Engineer: The target is an acetyltransferase from Gammaproteobacteria, with this sequence: MPKISLIAPTLAHQSQILSLAKAFEDNGLVLHGMSLSLFDSYEDWLNFSRAPAGTPAPNHTFVKVADDTFFGVDELGFVLGVINVRYQLNEFLKVQGGHIGYSTHPNYWGQGITSQMLKLALTHCQQNGLNQVLITCDDNNLASAKVIENHGGILENKLNTNGKTIRRYWIDI

The starting design is a 69-residue minibinder: MESDEERLTDRDLEIMEEFNRFIDLLKKNGAKKISPKELKELLRKHSPDMSDEYIDFFVQLIFMYLAFQ

Here is the predicted structure of the unmutated complex.
């Protein structure tokens, strides 16, 4: 079992992140917790990820929420996952996105990596003044649902959105 | 039983229904990347009776979805 730490993104992570994003794309999966689609490069994403809340997105359609993005790394420094913590919920996040989005590299599923990242992120949320955390997952993503429930997730409801059903869980922290 | 304080409002559910229609429209359009201006024109063409304020709100919501999906 890899021991996971959360670290802040740096420019040196670019090749690993592009490889991670490609692994998700090649498997027909969405990389939750990090989206490069609005940015021309990893460096542009990185600069935005470090910007203060209220900073306009590059296309000026919305503003950055207060958030932090972390990479889950093993003891050798390999990036095995990404997790984004959003301290403010905009209109999308309130309904569908939640306080936490995350992904684990597809080749490393089933090794407790997601559970370790979530535990560390929940501690971070508590230290930043949150008392409750909204986390969502696809209804058919039973692995994600189990991880959330194992961390105290209580199902509030399910919603039909984007051609699928999502579960909305709350965790008291 | 459902939590009263954490429940989505009827308004939230109406917005979500319209959001789903627009996401389906965007997928049918086939573009992998769309500008805010192009998206606004697409939504206005599809929903000509919708106010510019609501079109702008849904443009915003769709780009939030793309950023945080």

How does it sit?

Analyst: The binder's fourth helix lies against target Phe62 and Phe92, its second helix runs past target Val95 and the stretch from Leu159 to Asn162, and its first reaches target Trp170. The structures and binding effects here, however plausible, are all computed rather than measured.

Engineer: Do the substitutions D12E+Y65K reduce the binder's affinity for the target?

Analyst: Yes, predicted affinity falls sharply, and no reliable pose emerges. In the starting design, Asp12 forms a salt bridge with target Lys94, while Tyr65 packs on target Phe92 and hydrogen-bonds to Asn162. Glutamate keeps the charge but lysine gives up the ring, so I suspect position 65, though the pair can't be separated.

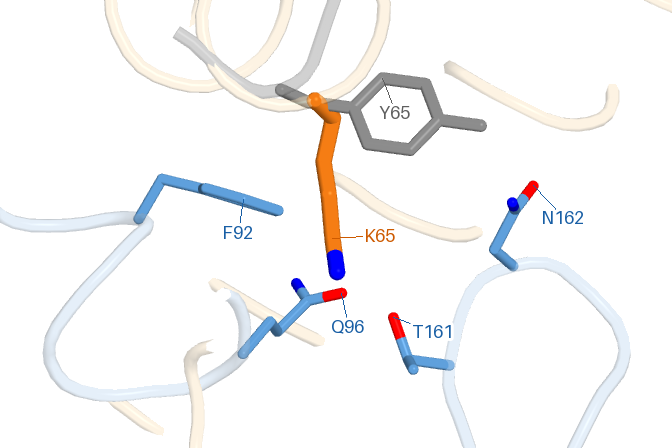
Y65K, laid onto the earlier pose near target Phe92 and Asn162, with the old side chain gray, the new one orange and target residues blue. In every panel, a dashed line is a polar contact in that particular model; a bond that most other predictions lack is treated as absent in the text.

Engineer: Relative to the starting design, is M64F+L66N a tighter or a looser binder?

Analyst: Much looser, by prediction, with its placement uncertain. Binder Met64 normally nestles against target Phe62, Asn90 and Phe92, and Leu66 bonds through its backbone to target Ser35. Asparagine could keep that bond but is less favorable in a helix, and phenylalanine might crowd the site.

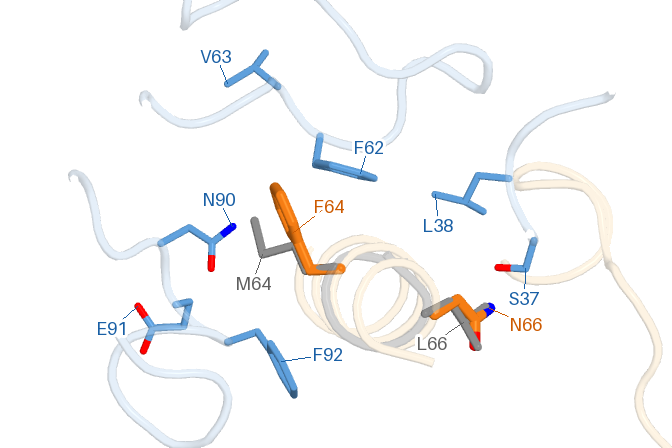
M64F+L66N, laid onto the earlier pose near target Leu38, Phe62 and Phe92.

Engineer: Estimate whether E2I+F19R improves, impairs or maintains binding.

Analyst: It likely impairs it, going by the prediction. Binder position 2, previously without a steady contact, now reaches target Gln132 and Trp170. Phe19 only grazed target Gln96 and Thr161, whereas arginine hydrogen-bonds to both and packs on Phe92. But binder Asn20 loses its bonds to the backbone of target Asn160 and Asn162, and Lys27 loses its bond to Asn162. Those losses may outweigh the gains.

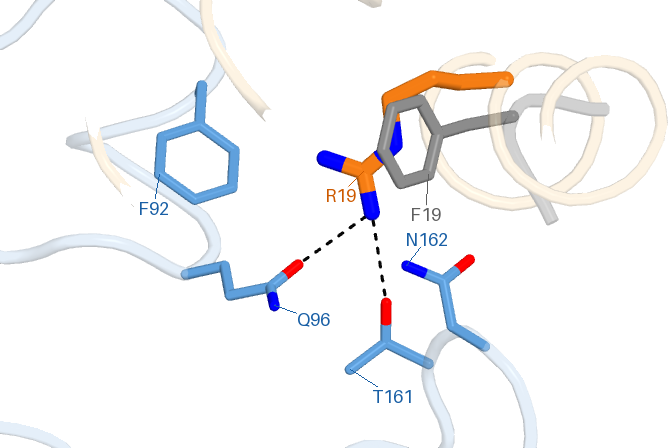
F19R beside target Phe92, Gln96 and Thr161.

Engineer: Does the binder bind the target better with L8F?

Analyst: No, it is predicted to bind far worse, without a dependable pose. Leu8, in a binder loop, tucks against target Val95, Leu159 and Arg168. Phenylalanine is also hydrophobic, so the likely trouble is size and shape.

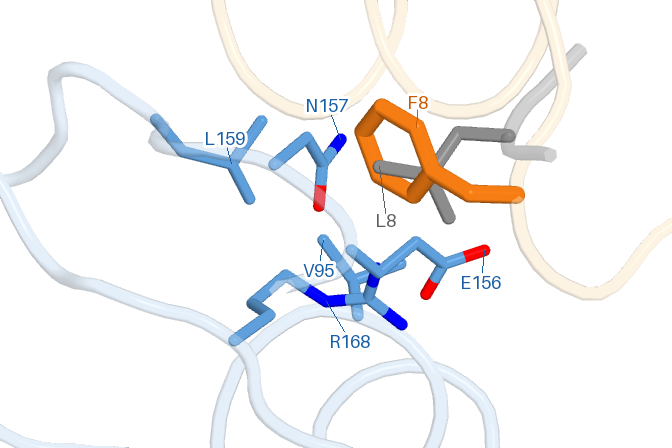
L8F among target Val95, Leu159 and Arg168.

Engineer: With N20T+M64F, is binding tightened or loosened?

Analyst: Loosened, by the look of the prediction. Binder Thr20 keeps asparagine's contacts with target Thr161 but drops the backbone bonds to Asn160 and Asn162. Phe64 retains methionine's partners and adds target Val65 and Leu93, while binder Phe68 loses that valine and Gln60 loses its bond to the backbone of target Thr61. So a ring can fit at 64, but perhaps at its neighbors' expense.

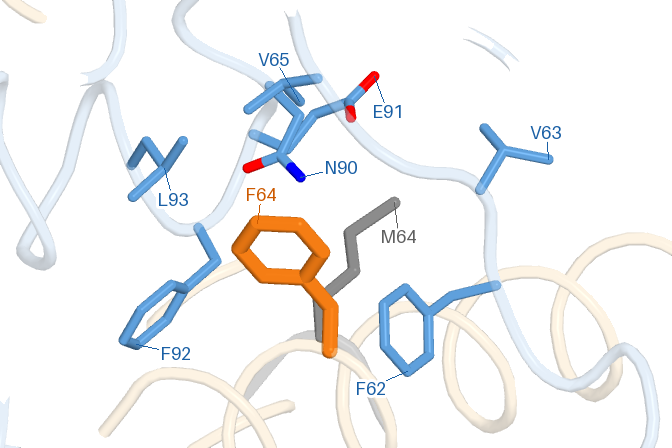
M64F beside target Phe62, Val65, Phe92 and Leu93.

Engineer: Would M64L+Y65K be a stronger or a weaker candidate?

Analyst: Far weaker, it seems, as the prediction finds no settled pose. Both substitutions alter binder side chains that rest on target Phe92. Branched leucine may fit less well than flexible methionine, and the lysine is again suspect.

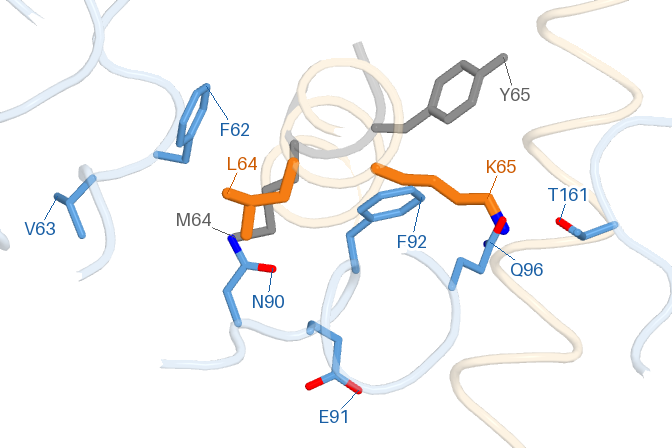
M64L+Y65K, laid onto the earlier pose around target Phe62 and Phe92.

Engineer: Does L8E+K33I reduce affinity?

Analyst: Yes, computed affinity drops steeply and the pose becomes unreliable. Binder Lys33 only brushed target Ser37, so Leu8 is the likelier loss. Glutamate might pair with target Arg168, but it would put a charge against the nonpolar Val95 and Leu159.

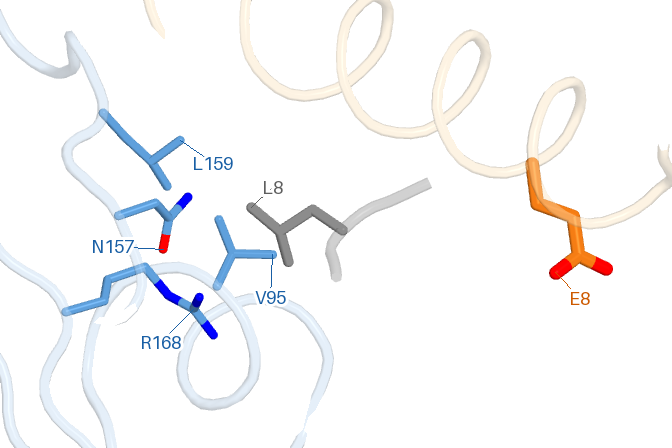
L8E, laid onto the earlier pose by target Val95, Leu159 and Arg168.

Engineer: Is K27M+F68L tighter or looser than the best design so far?

Analyst: Much looser in the prediction, with no clear placement. Methionine cannot replace the hydrogen bond from binder Lys27 to target Asn162. Leucine probably underfills the space where Phe68 meets target Phe62, Val65, Arg86, Phe92 and Leu93. Either could be responsible.

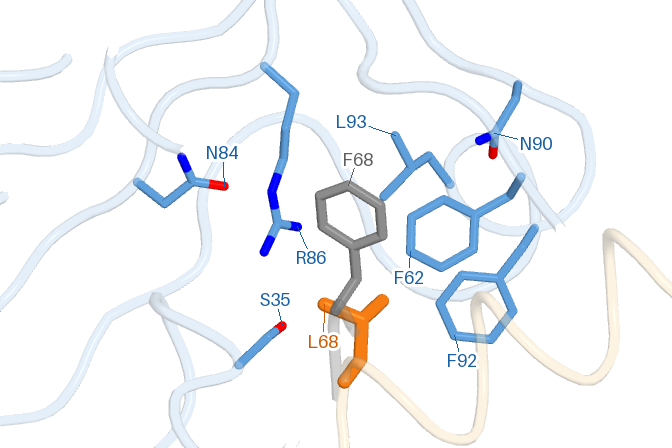
F68L among target Phe62, Arg86, Phe92 and Leu93.

Engineer: What is your estimate for E6L+D12W?

Analyst: It likely impairs binding severely, and the predicted pose is doubtful. Binder Glu6 rests on target Trp170, which leucine could plausibly do too. Tryptophan at 12 removes a like-charge encounter with target Glu91, but also trades the salt bridge to Lys94 for considerable bulk.

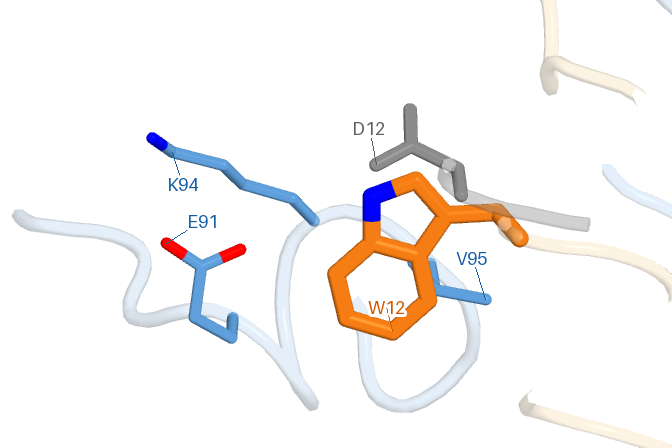
D12W near target Glu91, Lys94 and Val95.

Engineer: Is binding better with D12G+M16E?

Analyst: No, it is expected to be far worse, and no convincing pose appears. Glycine forfeits the salt bridge to target Lys94 and may loosen the binder's second helix. Glutamate brings a charge to where Met16 lies against target Val95 and Leu159, probably a poor match.

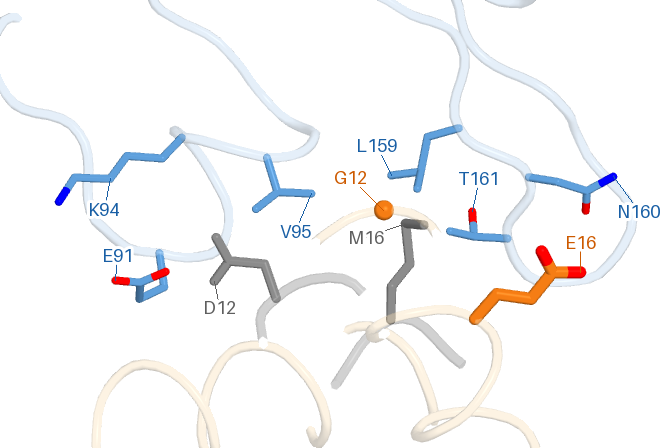
D12G+M16E near target Lys94, Val95 and Leu159.

Engineer: Does E6S+Y65K tighten or loosen binding?

Analyst: It loosens predicted binding greatly, leaving the pose unresolved. Serine offers target Trp170 less surface than glutamate does. Y65K has now fared badly with three different partners, which points to the lysine without isolating it.

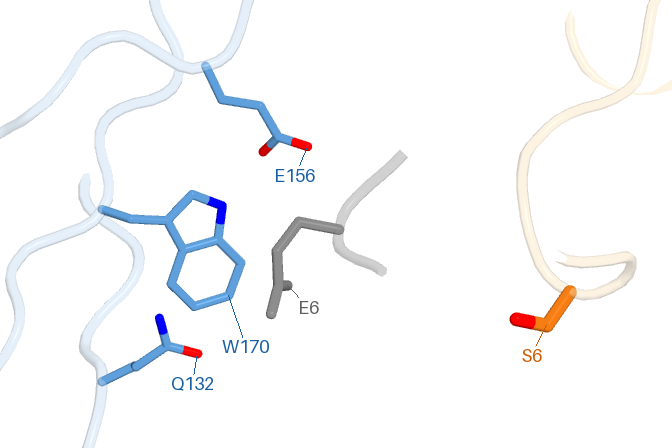
E6S, laid onto the earlier pose beside target Trp170.

Engineer: Would D12E+F63Y make a stronger or a weaker candidate?

Analyst: A far weaker one, by prediction, with no trustworthy pose. Binder Phe63 packs on target Leu38, Thr61 and Phe62, where an added hydroxyl may lack room or a partner. Yet D12E also appeared in the first trial, so its extra length near target Glu91 and Lys94 may matter after all.

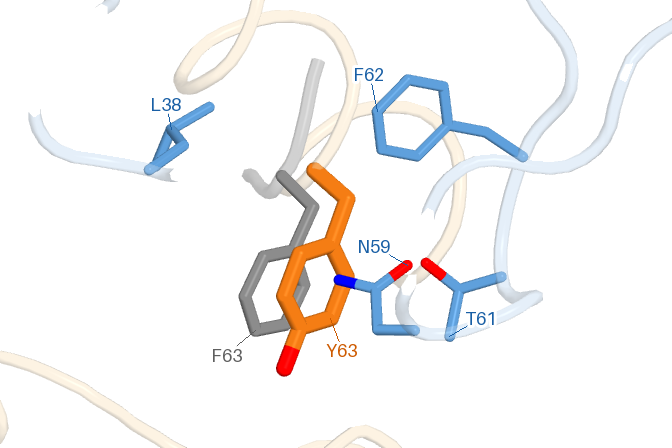
F63Y against target Leu38, Thr61 and Phe62.

Engineer: Does F68Y reduce affinity?

Analyst: No, predicted affinity rises greatly, and this becomes the best design so far. Binder Tyr68 keeps all of phenylalanine's packing partners. Its hydroxyl bonds to the backbone of target Val65, and its own backbone now bonds to target Arg86. The gain plausibly comes from anchoring a ring that already fits.

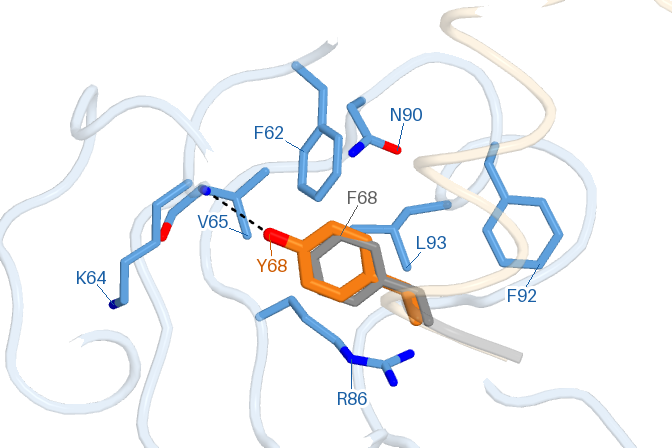
F68Y among target Phe62, Val65, Arg86 and Phe92.

Engineer: With F68Y carried forward, is Y65R tighter or looser?

Analyst: Looser, as modelled. Arginine still packs on target Phe92 but lacks tyrosine's hydrogen bond to Asn162. Binder Gln69 gains contacts with target Leu31 and Met34, while Leu8 leaves target Arg168 and Asp12 loses its salt bridge. That suggests the binder shifts, and that Tyr65 helps seat it.

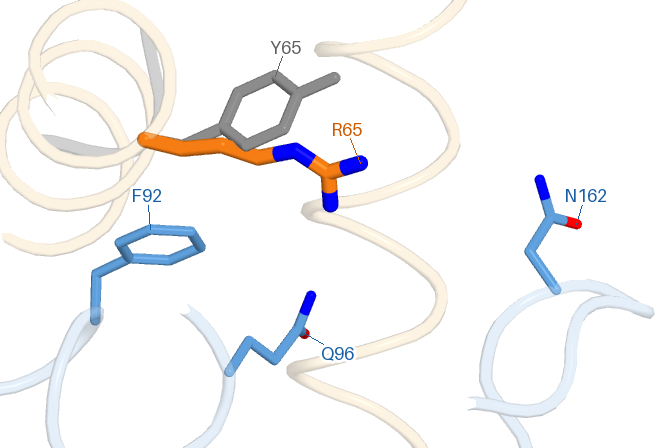
Y65R near target Phe92, Gln96 and Asn162.

Engineer: Would you expect L8K+P36H to improve, impair or maintain binding?

Analyst: To impair it heavily, and the prediction gives no firm pose. Lysine at binder position 8 would bring a positive charge near target Arg168 and its nonpolar neighbors. Histidine replaces the compact Pro36, which sits on target Asn59 and Thr61. Either may hurt, though every replacement for Leu8 has fared poorly.

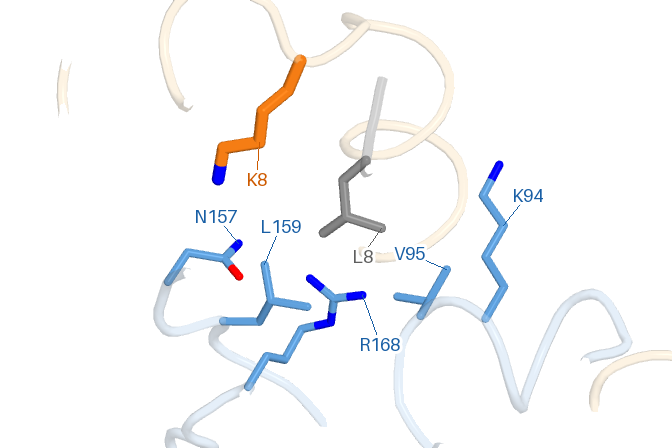
L8K, laid onto the earlier pose near target Val95, Leu159 and Arg168.

Engineer: Does the binder bind better with M16V+R21K?

Analyst: Yes, better in the prediction, and both are carried forward. In the F68Y design, binder Met16 packs on target Leu159, whereas valine only skims target Val95, Asn160 and Thr161. Neither arginine nor lysine at 21 holds a steady target contact. These contacts don't explain the gain, and neither substitution can take the credit alone.

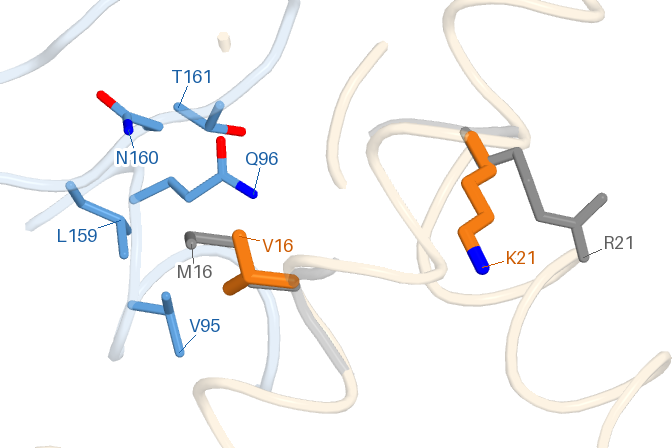
M16V+R21K, with target Val95, Leu159, Asn160 and Thr161 drawn.

Engineer: With Y68M, is binding tightened or loosened?

Analyst: Greatly loosened, the prediction indicates. Of tyrosine's partners, methionine keeps only target Phe92, and the hydrogen bonds to Val65 and Arg86 vanish. Binder Gln60 also loses its bond to target Thr61. This site seems to need a broad ring.

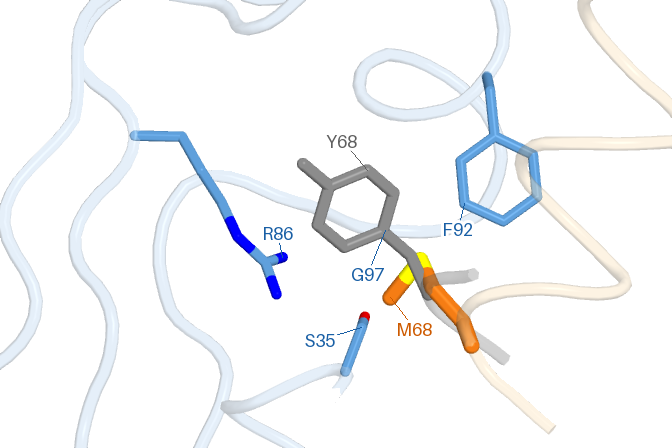
Y68M near target Arg86 and Phe92, with the old binder laid onto the new pose.

Engineer: Which design is best overall?

Analyst: The one carrying M16V+R21K+F68Y, predicted to bind far better than the start, with a confidently modelled interface: MESDEERLTDRDLEIVEEFNKFIDLLKKNGAKKISPKELKELLRKHSPDMSDEYIDFFVQLIFMYLAYQ

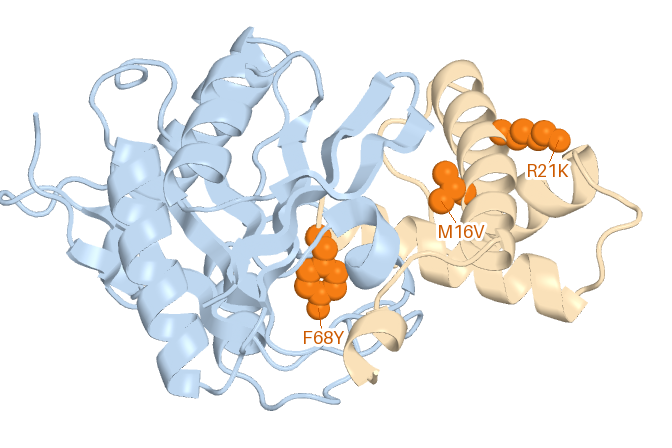
The final complex, with the target pale blue, the binder pale orange and side chains that differ from the start as orange spheres.

Engineer: What does this target want from a binder?

Analyst: The predictions favor a fourth helix that covers target Phe62 and Phe92. The clearest preference is tyrosine at binder position 68, supplying both a ring and a hydroxyl for the target's backbone. Tyr65 is favored too, linking target Phe92 and Asn162. Binder Phe63 and Met64 are worth keeping, although they were only changed in pairs.

Elsewhere, the predictions favor leucine at binder position 8, and designs that retain Asp12 for target Lys94, and Asn20 and Lys27 for the stretch around target Asn162. Position 16 accepts a small nonpolar side chain. They argue against bulk at 8, charge at 8 or 16, positive residues at 65, losing the ring at 68, and adding contacts at the expense of existing hydrogen bonds.